# Recognition of an N-acetyltransferase domain by a nanobody

The target was an N-acetyltransferase domain-containing protein from Bacillota.

Target sequence: MITLHAIDKDNWEDCIRLKPTPEQEKWIAPNLYSIAEAQFMEGFETRAIYHDEEMIGFVMYGLHPHDDNYWIYRFMIDGKFQGLHYAKPAIRLVLEEIRSSPDTTDDVMLCYKPENERAERLYSQIGFKEAGIAPWGDVMAKYSFIE

Starting nanobody, numbered sequentially along the chain: EVQLVESGGGLVQPGGSLRLSCAASGRTFNIGTMAWYRQAPGKGRELVAGISRDGDKYYADSVKGRFTISRDNAKNTLYLQMNSLRPEDTAVYYCVAVERPGGGRYSPGAFYTWYWGQGTLVTVSS

Folding the sequences together gives this model.
Amino acid sequence: MITLHAIDKDNWEDCIRLKPTPEQEKWIAPNLYSIAEAQFMEGFETRAIYHDEEMIGFVMYGLHPHDDNYWIYRFMIDGKFQGLHYAKPAIRLVLEEIRSSPDTTDDVMLCYKPENERAERLYSQIGFKEAGIAPWGDVMAKYSFIE
Amino acid sequence: EVQLVESGGGLVQPGGSLRLSCAASGRTFNIGTMAWYRQAPGKGRELVAGISRDGDKYYADSVKGRFTISRDNAKNTLYLQMNSLRPEDTAVYYCVAVERPGGGRYSPGAFYTWYWGQGTLVTVSS
């Protein structure tokens, strides 16, 4: 039902039109920014998230060159599709892609703004645990495959 | 590309003060956030304080009200004023700079290069 697809010439324009809620726009990067940024991030993958035939979101993840952990760097579900229980299965698919990769890591990292209660609840429910505060003030959280 | 050199550490009695400095050199105009981390013997590194290019500051709960972070962007220097020092503040203090070309608006994650200094020892002891 939920699937991940590479960003390509046929789907990238639809992807950049996805928008989080207006509240979220102040701390979630637009997909255009993330897709442009990905050109300079060797080893990072971008994916469109689909429910059946409908694009609902975007994720960007990869192996961080300086700490040797995978990171989920960007994640969003379009505001029209939030509250429909799509975010958790989407993140679980990303975790499975990472686990199946030849360069997989014991841990997967992510960050979110401390005031982003939805992100905190989502990632905690999946099994991410707080792992400190980043230099820019975000909460860091860690998912471990080996625990 | 970016080199960080800390100074100002030393031995101080409980209740005393120290001021740490960190001089950045090299390609410093791409630096966004700077921070102080510390590592006590046998412990992991922990965030002490951070400061954005725009001057937004944040502190670990354990140091709020006692420590003040600041930066001088013209001199590429980061400071930490440490007051009311306690024995549990004993640690090696590391300067951190996060490279952020263009000073981007959105969270960098761990994507960009983190530069670390070699550390300066602070010992708080009677």

All structures and binding effects described here were inferred by computation, and none was measured.

## Around target P135, W136 and H66

The first trial made the mutation T33I in CDR1 of the binder, where the threonine lay against target P135 and W136. After T33I, the binder was predicted to bind much as before. Isoleucine touched the same residues, and elsewhere binder F111 gained contact with target P65. Trading a hydroxyl for more hydrocarbon apparently offered little here, and the starting design remained the incumbent, the best design so far and the basis for the next trial.

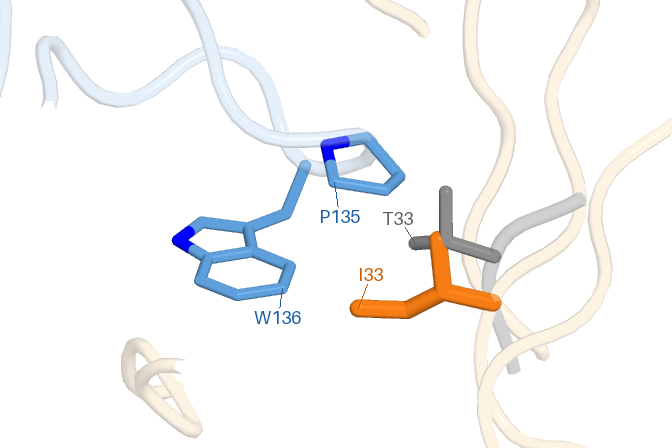
T33I beside target P135 and W136, with the old side chain in gray, the new one in orange and target residues in blue. In every panel, a dashed line is a polar contact in that particular model; a bond that most other predictions lack is treated as absent in the text.

T113L replaced a CDR3 threonine that both rested on target H66 and hydrogen-bonded to it. In summary, T113L was a neutral change in predicted binding. Leucine kept the packing but could not make the hydrogen bond. Either that bond was worth little or the larger nonpolar surface made up for it. The incumbent kept T113.

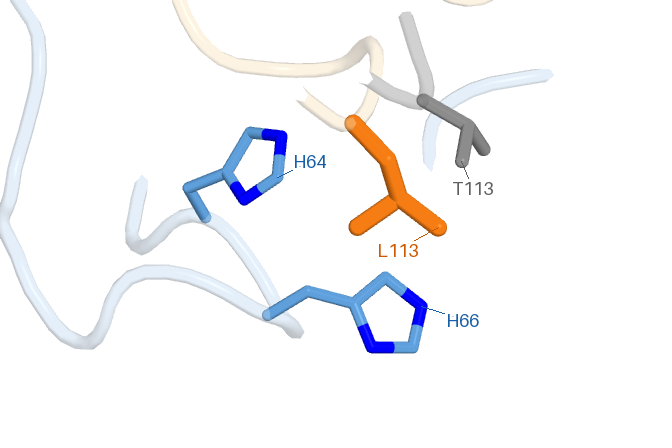
T113L shown with target H64 and H66.

G50Q introduced a long polar side chain in CDR2, where glycine had only grazed target P135. Upon G50Q, the complex was predicted to form less readily. The variant could not be placed on the target with confidence, so its contacts offered no explanation. One possibility was that the site lacked room for a side chain. The mutation was discarded.

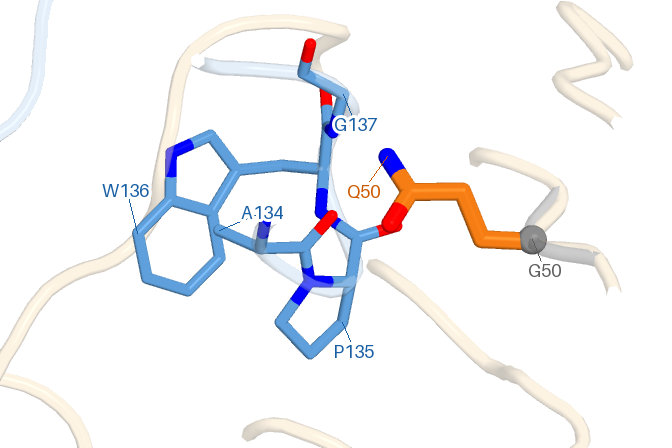
G50Q laid onto the incumbent's pose, near target A134, P135, W136 and G137.

## The middle of CDR3

R105T shortened a binder arginine that had no lasting contact with the target. Under R105T, the computed affinity hardly moved. Threonine found no steady partner either, although binder F111 again picked up target P65. The positive charge seemed to contribute little to recognition, and the incumbent stood.

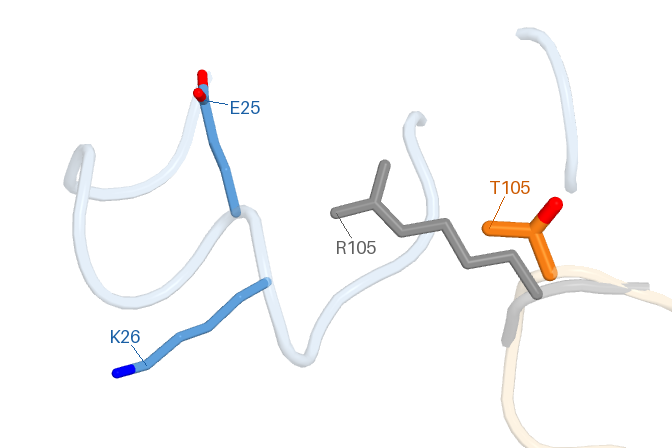
R105T shown with target E25 and K26.

F111Y added a hydroxyl to a binder ring that sat against target M41 and Y73, at a position whose backbone hydrogen-bonded to target H64. Here F111Y raised predicted binding. Tyrosine preserved those interactions, extended the packing to target F44 and P65, and formed a hydrogen bond to the backbone of target E42. The site probably suited an aromatic ring with a polar tip, since a main-chain partner could satisfy the hydroxyl among largely nonpolar neighbours. This variant became the incumbent.

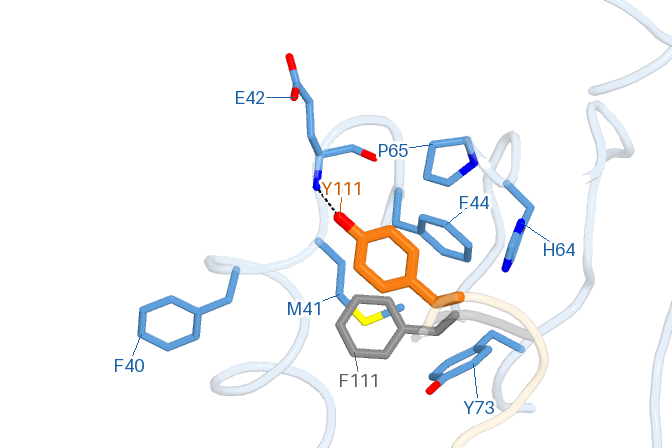
F111Y among target M41, E42, F44, H64, P65 and Y73.

P108N exchanged a binder proline that leaned on target W136 and made a backbone hydrogen bond to target Y73. After P108N, the binder was expected to bind more tightly. Asparagine retained both interactions and also packed against Y73. Nearby, the backbone of binder Y106 gained a hydrogen bond to target R74, and binder A110 reached target W136. In return, binder V98, Y106 and S107 lost their respective contacts with target W136, I28 and D138. Removing proline's constraint may have let the loop settle more favorably. P108N was carried forward with F111Y.

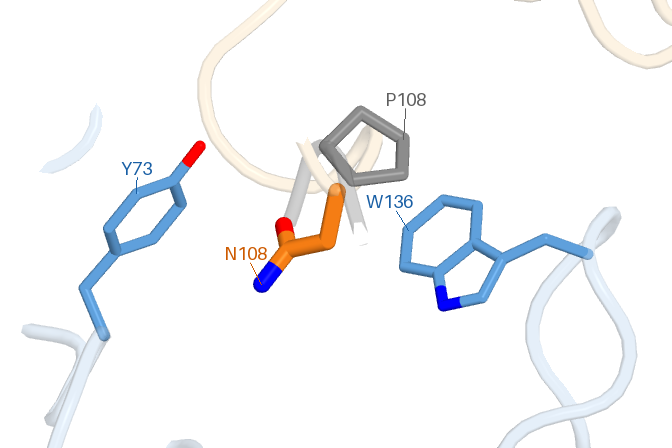
P108N beside target Y73 and W136.

R105K returned to the binder arginine that lacked a steady target partner, this time conserving its charge. The computed verdict on R105K was a neutral change. Lysine likewise stayed free of the target, while binder Y106 regained target I28 and binder N108 lost target W136. Together with the threonine trial, this suggested that side chain 105 lay outside the working interface. Arginine was retained.

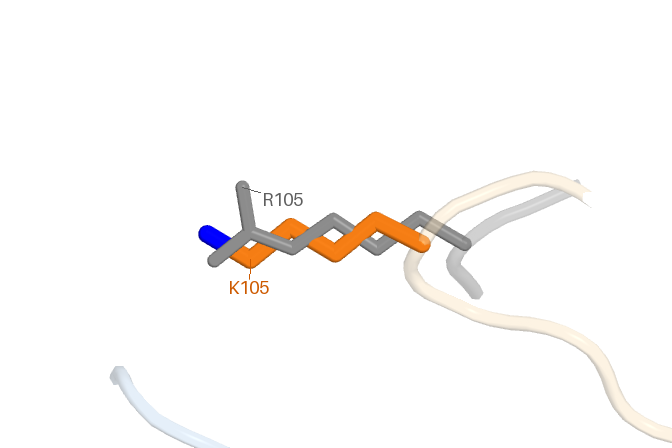
R105K, with no target residue near enough to be drawn.

## Binder side chains near target W136

Y58H placed a smaller ring in CDR2, where tyrosine had rested on target G137. Upon Y58H, the modelled complex formed more readily. Histidine still covered G137, added packing against target W136, and hydrogen-bonded to the target backbone at P135 and G137. Its ring nitrogens can donate or accept hydrogen bonds, and they were probably better placed for this stretch of main chain than the more distant tyrosine hydroxyl. Y58H joined F111Y and P108N in the incumbent.

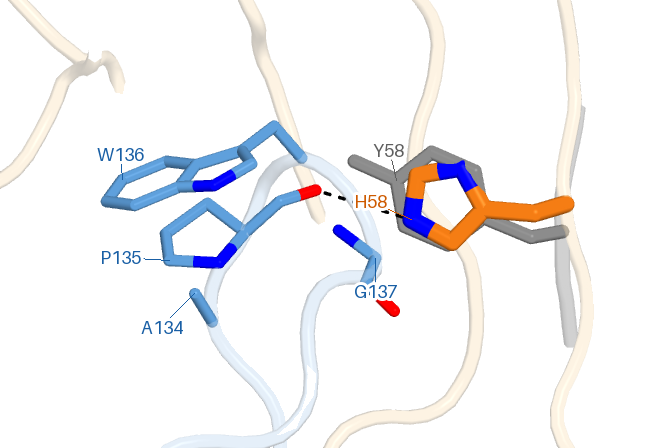
Y58H alongside target A134, P135, W136 and G137.

T33V swapped a hydroxyl for a methyl group on the binder threonine adjoining target P135 and W136. Under T33V, predicted affinity stayed about level. Valine made the same contacts, while binder Y111 ceased to pack against target H64. Threonine, isoleucine and valine had thus performed alike, suggesting that any of these branched side chains could supply the modest packing needed. The mutation was not adopted.

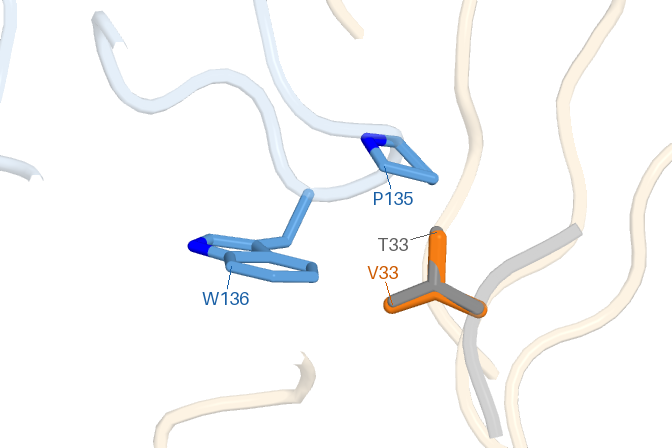
T33V next to target P135 and W136.

W114M put a flexible chain in place of a CDR3 indole that spanned target H66, P135 and W136. Here W114M lowered predicted binding. Methionine held on to P135 and W136 but not H66, and the binder shifted on the target. Binder V98 and R100 now met target W136, and binder P101 met target Y33. However, binder A110 lost its backbone hydrogen bond to target H64 and its contact with W136, and binder Y111 left target M41. The broad, rigid indole probably braced CDR3 in a way that the new contacts could not replace. The incumbent kept W114.

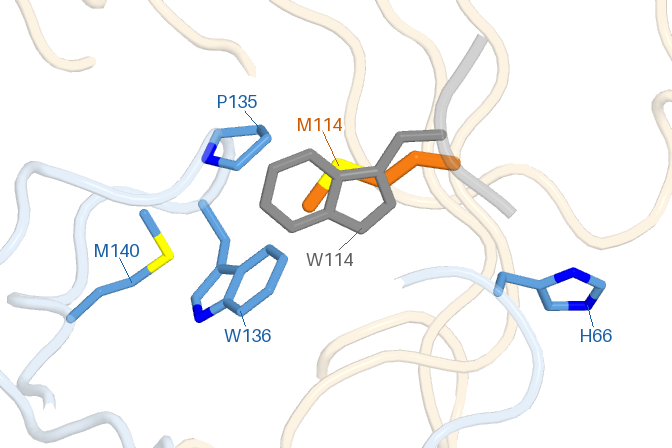
W114M with target H66, P135, W136 and M140.

## Across the site, from target Y33 to P135

Y106F removed the hydroxyl from a CDR3 tyrosine that lay on target A29, P30 and Y33 and hydrogen-bonded through its backbone to target R74. After Y106F, the binder was predicted to bind about as well as the incumbent. Phenylalanine preserved all of this and added target I28, while binder Y111 lost its packing against target H64. The ring and backbone appeared to do the work, leaving the hydroxyl dispensable. The incumbent was unchanged.

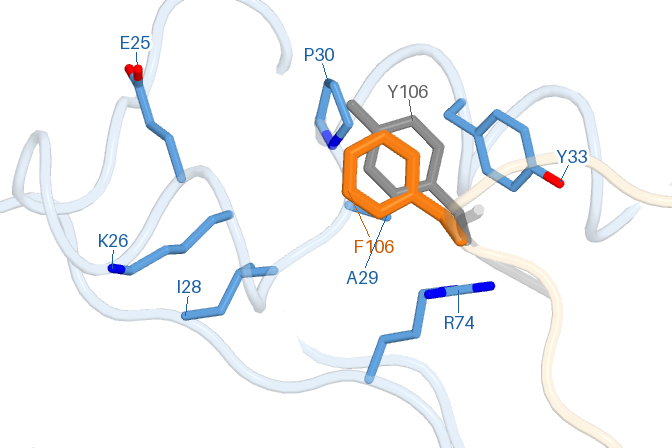
Y106F near target I28, A29, P30, Y33 and R74.

A110Y greatly enlarged a CDR3 alanine that touched target W71 and W136 and made a backbone hydrogen bond to target H64. In sum, A110Y was a predicted setback. Tyrosine kept those interactions, packed against H64 and hydrogen-bonded to target D67, while binder Y111 gave up its own packing on H64. The contacts did not explain the result, because that same loss had accompanied neutral mutations. Crowding beside the target tryptophans, or the cost of stripping water from D67, might have outweighed the additions. Alanine stayed.

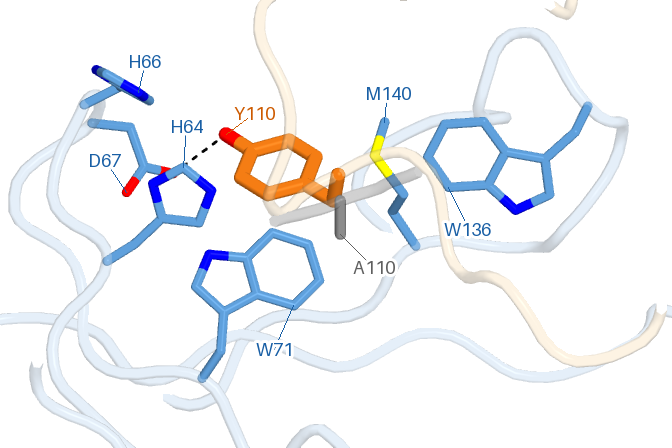
A110Y among target H64, D67, W71 and W136.

G50I set a branched, nonpolar side chain on the CDR2 glycine that lay just within reach of target P135. Upon G50I, the complex was computed to form far less readily. Isoleucine packed against P135, and binder V98 regained target W136. Yet binder T33 lost P135, and binder H58 lost both its hydrogen bond to the P135 backbone and its contact with W136. Since polar glutamine had also fared poorly, bulk was the likely problem: glycine seemed to leave the space that let the target loop approach the surrounding binder residues. G50 was retained.

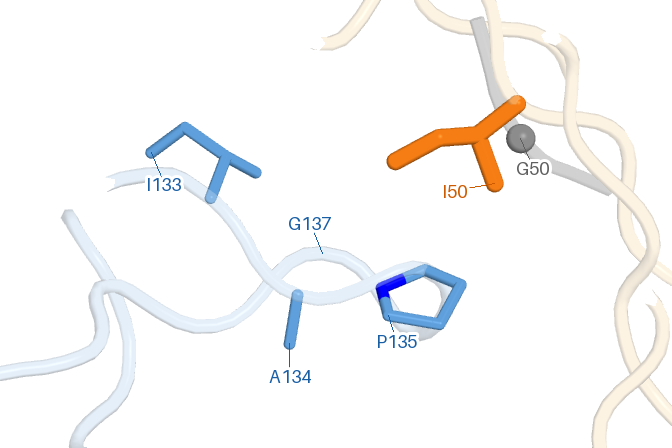
G50I facing target I133, A134, P135 and G137.

Y106W widened the binder ring lying over target A29, P30 and Y33, at the position whose backbone bonded to target R74. Under Y106W, the expected affinity was essentially unmoved. Tryptophan kept these contacts and spread onto target K26, W27 and I28, while the packing of binder Y111 on target H64 lapsed. With tyrosine, phenylalanine and tryptophan all comparable, covering A29, P30 and Y33 appeared sufficient, and further reach brought no evident reward. Tyrosine remained in the incumbent.

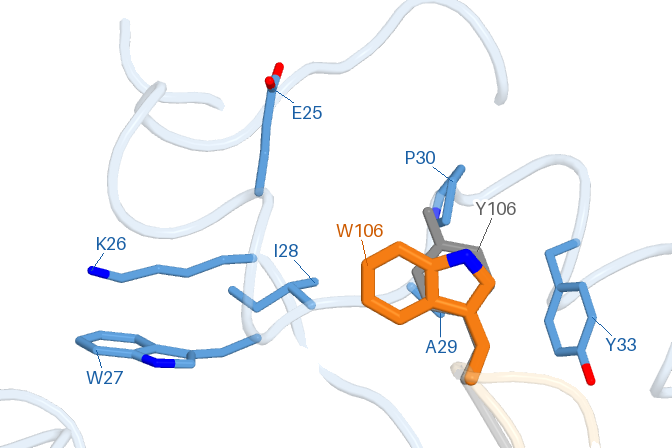
Y106W with target K26, W27, I28, A29, P30 and Y33.

## The target's P135–G137 segment

V96L lengthened a valine at the base of CDR3 that abutted target P135. Here V96L reduced computed binding. Leucine also touched P135, and no other contact changed, so the cause was not apparent from the contacts. The longer side chain may have fitted less comfortably against the rigid proline. The mutation was set aside.

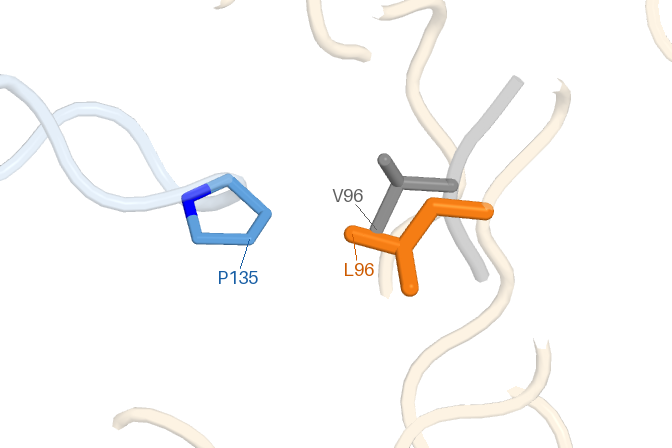
V96L beside target P135.

H58G removed the binder histidine that packed against target W136 and G137 and hydrogen-bonded to the target backbone at P135 and G137. After H58G, the binder was predicted to bind more loosely. Glycine made no persistent contact with the target, and binder Y111 no longer packed against target H64. Histidine's advantage over tyrosine therefore probably came from its own interactions, beyond any relief from being smaller. H58 was kept.

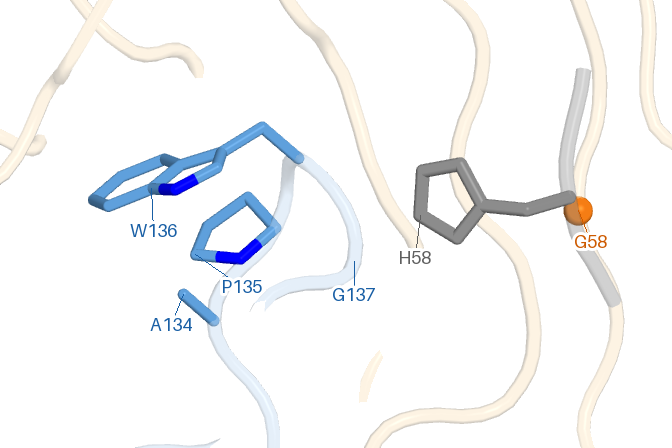
H58G shown with target A134, P135, W136 and G137.

## The interface as a whole

The best design overall was Y58H/P108N/F111Y. It was predicted to bind far better than the starting nanobody, and its interface was modelled with confidence.

Its sequence was: EVQLVESGGGLVQPGGSLRLSCAASGRTFNIGTMAWYRQAPGKGRELVAGISRDGDKHYADSVKGRFTISRDNAKNTLYLQMNSLRPEDTAVYYCVAVERPGGGRYSNGAYYTWYWGQGTLVTVSS

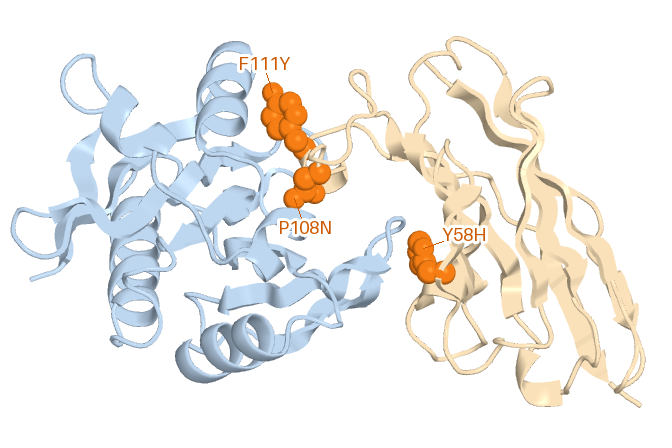
The whole final complex, with the target in pale blue, the binder in pale orange and the side chains of Y58H/P108N/F111Y as orange spheres.

The predictions favored a binder that closely surrounded the target segment from I133 to G137. Binder T33, A35, Y37, V96, V98 and W114 gathered around target P135, while framework Y37 bonded to the backbone of target I133 and framework L47 packed against that residue. The preferred binder residues here were glycine at 50 to leave room, a compact valine at 96, histidine at 58 to engage the target backbone, and a broad tryptophan at 114 reaching across to target H66.

Along the middle of CDR3, the predictions favored tyrosine at 111 against target M41, F44, H64, P65 and Y73, asparagine over proline at 108 beside target Y73, and a small alanine at 110 against target W71 and W136. The hydrogen bonds seen earlier for binder N108 and Y111 were not evident in the final model, making their packing the more dependable feature. Every aromatic ring tried at binder position 106 served on target A29, P30 and Y33, and binder positions 33, 105 and 113 were indifferent to the mutations tested.

The changes to avoid were added bulk at binder positions 50, 96 and 110 and loss of the rings at 58 and 114. Touching more of the target did not by itself improve predicted binding, which seemed to depend on each side chain suiting the space and the partners available to it.